Side-chain changes in a minibinder against a bacterial esterase

The target is a bacterial esterase.

Target sequence: MLFLHGAGERGSELDLAATHGPPKLADAGHEFPFVLVTPQCSASSQWVAELSTLSGLIDEVVATHRIDPTRVSVTGLSMGGYGTWSLAVRYPDRFAAIAPICGGMWLQSAAPLRRVPVWTFHGDADDVVPISATEQIVSELRSVGADVRFTRYAGVGHDSWTETYENPEVYDWLLSPRHGR

Starting binder sequence: MKRSAWETLRLPGGITVRIRETQITPRSLRLEVEIRRGDDRIFYQRLQLYGNPATIRAIARRYRRFVVSFARR

Every structure and effect described here comes from computation, not from measurement.

Against the running best, so far the starting binder, the L47I mutant ties on predicted affinity. Leu47, on the binder's fourth strand, rests against the target's Pro39 and Leu57, and isoleucine reaches the same residues. This greasy patch seems to accept either branching pattern. The binder keeps Leu47.

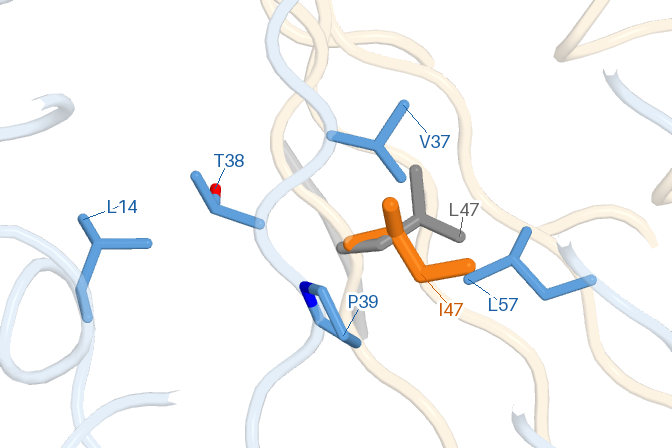
L47I beside the target's Leu14, Val37, Thr38, Pro39 and Leu57, with the old side chain gray, the new one orange and target residues blue. Each close-up shows one of several predicted models, with close polar atoms joined by dashes; a bond that most other predictions lack is treated as absent in the text.

When you put F66R into the binder, predicted affinity rises. Phe66, on the binder's helix, lies against the target's Glu60 but cannot answer its negative charge. Arginine keeps that contact, adds a salt bridge to Glu60 and reaches the target's Gly56. Elsewhere, binder Arg30 gains a salt bridge with target Asp15. Better charge pairing is the likely benefit, and this mutant becomes the running best.

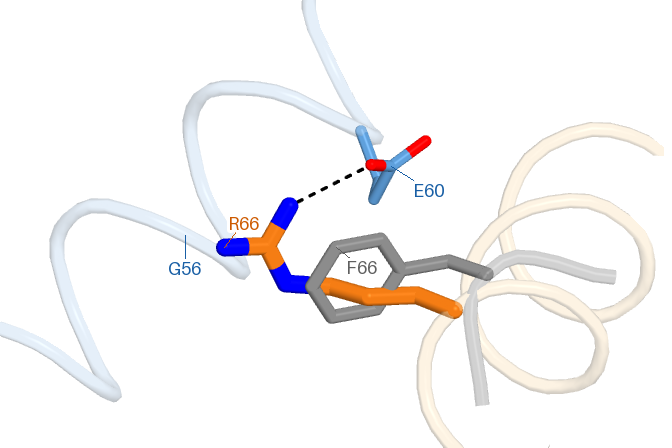
F66R with the target's Gly56 and Glu60.

Should the binder carry A54E, its affinity is expected to hold steady. Ala54, in the helix, only grazes the target's Arg66 (distinct from the binder's new Arg66), whereas glutamate forms a salt bridge with it. A charge pair may only repay the cost of shedding water and fixing flexible side chains in place. Ala54 stays.

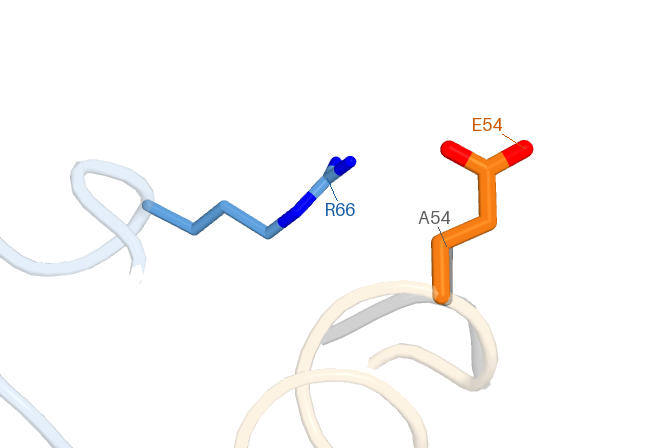
A54E with the target's Arg66.

In the R46W mutant, modelled recognition of the target is poorer. The binder's Arg46, on the fourth strand, touches the target's Leu14 and hydrogen-bonds to Gln40 and the backbone of Glu13. Tryptophan lies against Leu14 and Gln40 and preserves the backbone pairing with Gln40, but loses the other hydrogen bonds. A bulky, rigid ring may sit badly beside these largely polar loops. The change is dropped.

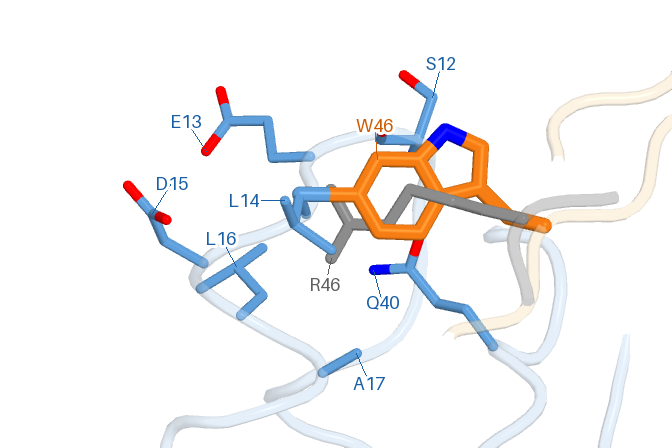
R46W with the target's Ser12 through Ala17 and Gln40.

The I15T form is predicted to perform better than the running best. Position 15 lies on the binder's second strand, and neither isoleucine nor threonine makes lasting contact with the target. Threonine is more polar and still suits a strand, so it might act through the binder's own fold, but the contacts do not explain the gain. The running best now carries F66R+I15T.

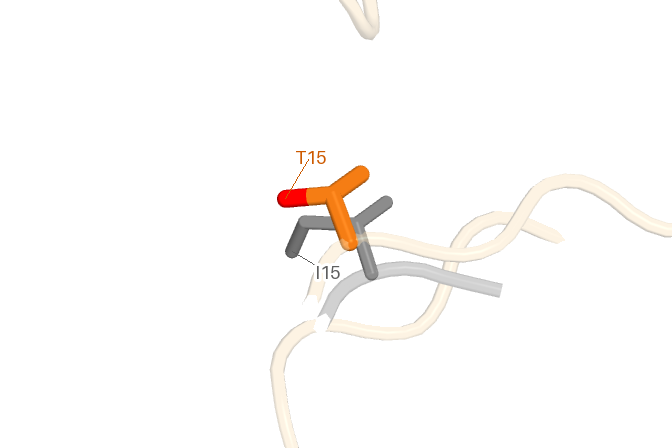
I15T, with no target residue near enough to be drawn.

Against the running best, the R62I mutant loses on predicted affinity. The binder's helical Arg62 lies along the target's Glu60, Ala63 and Thr64 and forms a salt bridge with Glu60. Isoleucine keeps those neighbours without the bridge. Binder Ile59 gains contact with target Thr64, but binder Gln45, Thr55 and Arg66 lose contacts with target Gln40, Ile67 and Gly56, respectively. A nonpolar side chain branched near the backbone may shift how the helix sits. Arg62 stays.

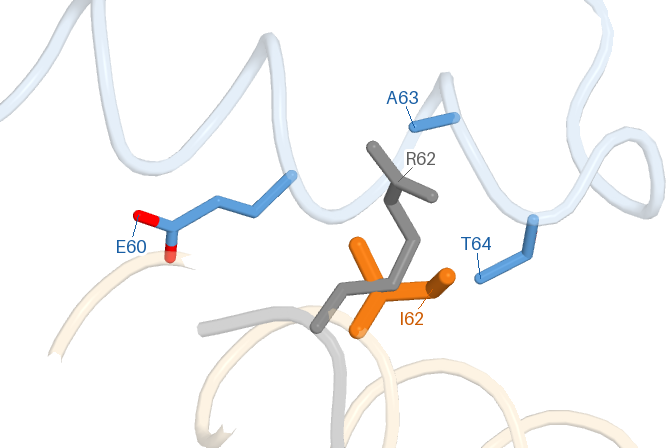
R62I with the target's Glu60, Ala63 and Thr64.

When you put R46K into the binder, computed affinity holds. In the current model, binder Arg46 touches the target's Ser12 and Leu14 and hydrogen-bonds to the Ser12 backbone. Lysine keeps that bond and the backbone pairing with target Gln40, while resting against Leu14 and Gln40. Another long, flexible side chain apparently serves equally well, and the running best is unchanged.

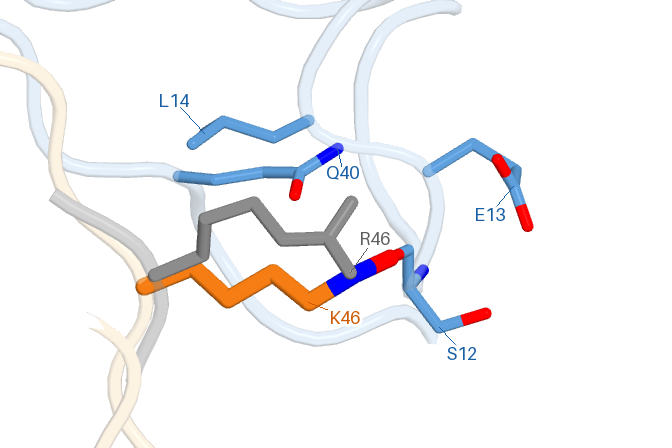
R46K with the target's Ser12, Glu13, Leu14 and Gln40.

Should the binder carry R62H, its predicted affinity stays about level. Histidine touches the target's Glu60, Ala63 and Thr64, as arginine does, but makes no salt bridge. The missing bridge alone is therefore unlikely to explain the loss with isoleucine, and polarity or shape probably matters more. Arg62 is retained.

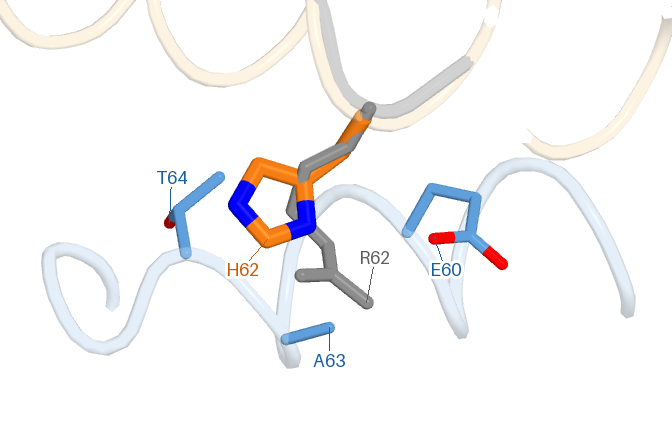
R62H with the target's Glu60, Ala63 and Thr64.

In the I59Y mutant, predicted recognition of the target is far poorer. Ile59, on the binder's helix, nestles against the target's Val61. With tyrosine, the binder settles in a different orientation, where the new residue hydrogen-bonds to the Val61 backbone and touches the target's Thr64, His65 and Ile67. The ring is probably too large for the original site, and its new contacts do not compensate. The change is dropped.

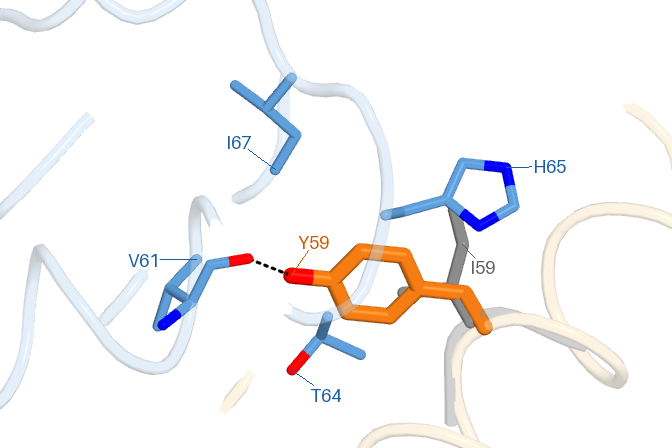
I59Y with the target's Val61, Thr64, His65 and Ile67, the old binder laid onto the new pose.

The R46Q form is expected to perform on a par with the running best. Glutamine gives up arginine's contacts with the target's Ser12 and Leu14, but hydrogen-bonds to Gln40 and maintains the backbone pairing there. Positive charge thus looks dispensable. Arginine, lysine and glutamine are all slender, flexible and polar, which may be what sets them apart from tryptophan. Arg46 stays.

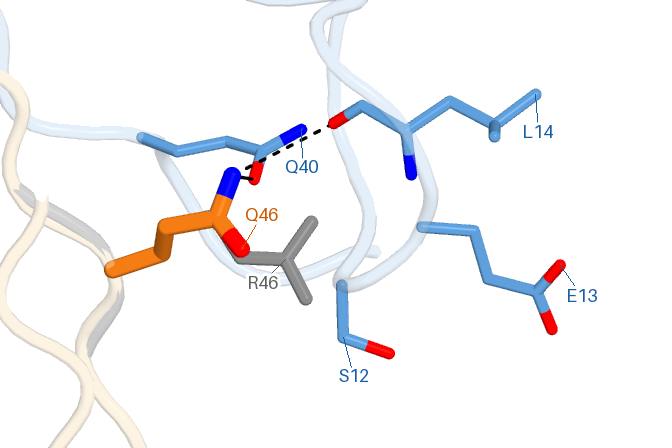
R46Q with the target's Ser12, Glu13, Leu14 and Gln40.

Against the running best, the I59E mutant loses heavily on predicted affinity. The binder can no longer be placed reliably on the target, so there are no new contacts to interpret. Pressing a carboxylate against the target's nonpolar Val61 would probably be costly. Together with tyrosine, this suggests that position 59 needs a hydrophobic side chain of modest size. Ile59 stays.

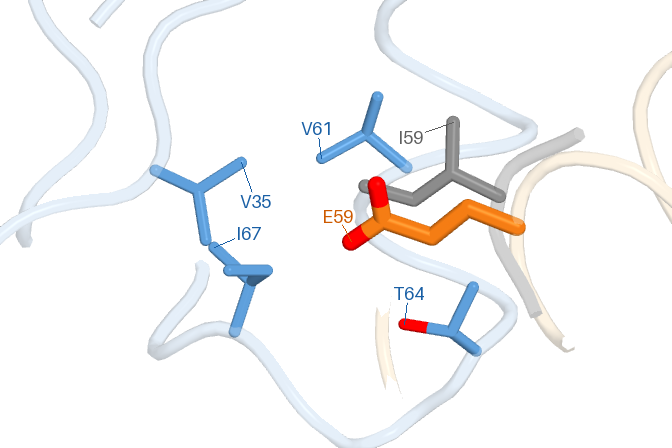
I59E laid onto the earlier design's pose, with the target's Val35, Val61, Thr64 and Ile67.

When you put Q48W into the binder, modelled affinity holds. Gln48, on the fourth strand, bonds to the target's Thr38 through its backbone. Tryptophan keeps the backbone-to-backbone pairing, loses the further bond to Thr38 and adds contact with target Leu14. Meanwhile, binder Arg27 and Tyr50 gain contacts with target Phe32 and let go of target Glu31 and Pro23, respectively. These exchanges appear to cancel, and Gln48 is kept.

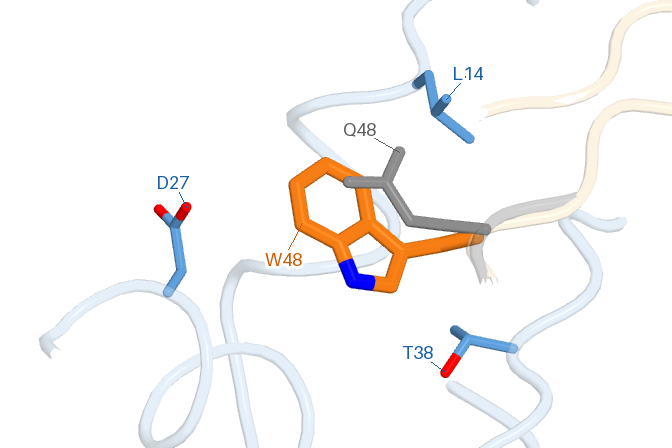
Q48W with the target's Leu14, Asp27 and Thr38.

Should the binder carry Y50M, its affinity is predicted to fall sharply. Tyr50, on the fourth strand, sits among the target's Pro23, Ala26, Asp27, Leu36 and Thr38, hydrogen-bonding to Asp27 and pairing backbones with Leu36. With methionine, no dependable arrangement of the complex emerges. Methionine is hydrophobic but has neither the flat ring nor the hydroxyl, and either could be what is missed. Tyr50 stays.

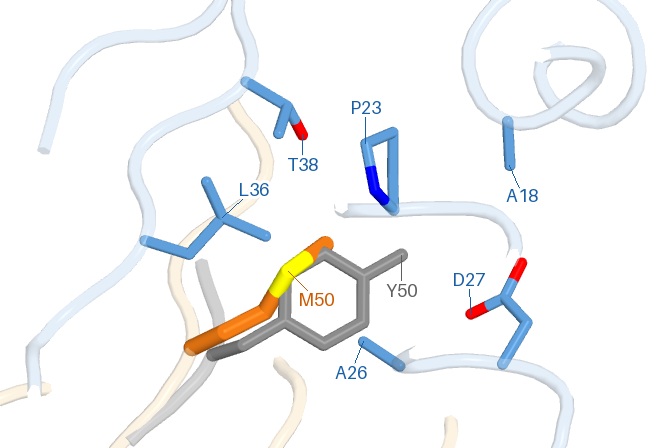
Y50M laid onto the earlier design's pose, with the target's Ala18, Pro23, Ala26, Asp27, Leu36 and Thr38.

In the R27L mutant, predicted recognition of the target is intact. Arg27, in a binder loop, touches the target's Glu31 and forms a salt bridge with it. Leucine keeps the contact without the bridge, and binder Arg46 slips away from target Ser12. This charge pair between loops seems to contribute little. The running best is unchanged.

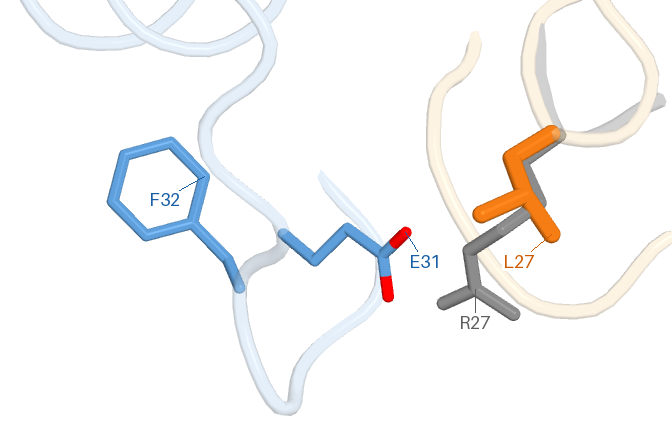
R27L with the target's Glu31 and Phe32.

The Y50G form is predicted to perform far worse than the running best. Glycine removes the side chain that meets the target's Pro23, Ala26 and Asp27, and the binder's placement again becomes uncertain. Glycine can also loosen a strand, but since methionine fares badly too, losing tyrosine itself is the likelier cause. The change is dropped.

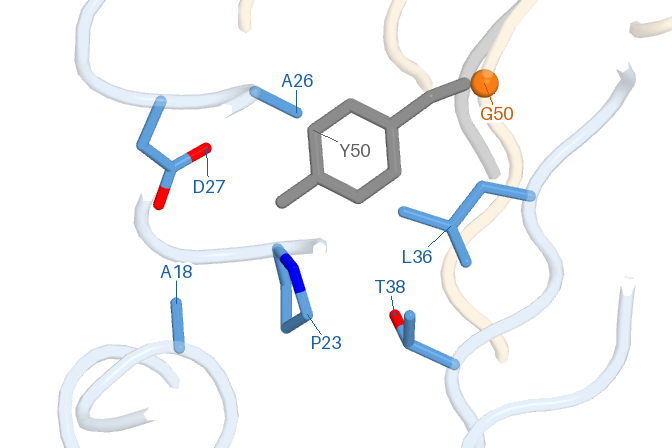
Y50G laid onto the earlier design's pose, with the target's Ala18, Pro23, Ala26, Asp27, Leu36 and Thr38.

Against the running best, the Y44E mutant wins on predicted affinity. Tyr44, on the binder's fourth strand, only brushes the target's Gly11. Glutamate instead lies against target Ser42, while binder Gln45 loses its hydrogen bond to the target's Gln40 backbone. A polar side chain may suit this loop region better than an underused ring, though the contacts explain the gain only weakly. This mutant becomes the running best.

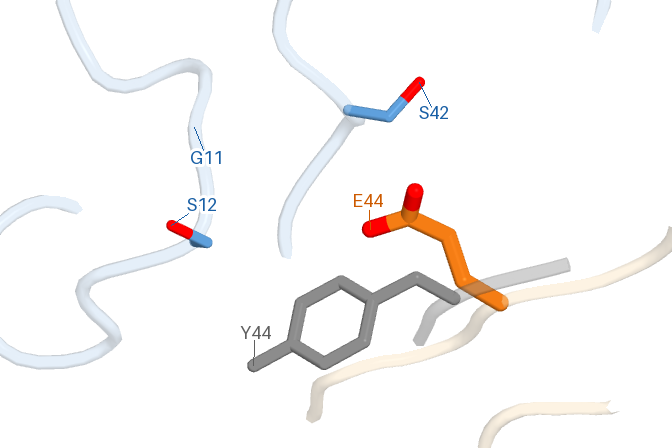
Y44E with the target's Gly11, Ser12 and Ser42.

The best design overall carries F66R+I15T+Y44E. It is predicted to bind far better than the starting binder, and its modelled interface is well defined.

Final binder sequence: MKRSAWETLRLPGGTTVRIRETQITPRSLRLEVEIRRGDDRIFEQRLQLYGNPATIRAIARRYRRRVVSFARR

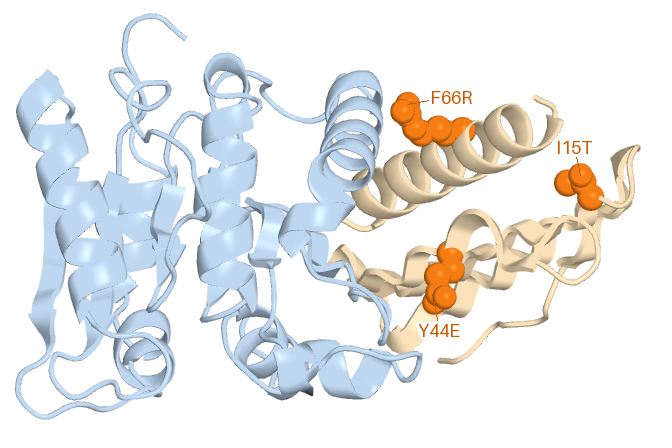
The whole final complex, with the target pale blue, the binder pale orange and the side chains that differ from the start as orange spheres.

For this target, the predictions favor a binder strand whose backbone at positions 46, 48 and 50 pairs with the target's Gln40, Thr38 and Leu36, alongside a helix that covers the target's Leu57 to Thr64. The binder's most sensitive positions are 50, which wants tyrosine's ring and hydroxyl near target Asp27, and 59, which wants a compact hydrophobic residue such as isoleucine against target Val61. Leucine or isoleucine serves at 47. Near target Glu60, the predictions favor arginine at binder position 66 and arginine or histidine at 62. They also favor a flexible polar residue at 46, glutamate at 44 and, for unclear reasons, threonine at 15.

They argue against methionine or glycine at 50, a large ring or negative charge at 59, tryptophan at 46 and isoleucine at 62. Salt bridges from binder positions 27 and 54 make little predicted difference, so a charge pair alone is no promise of a gain.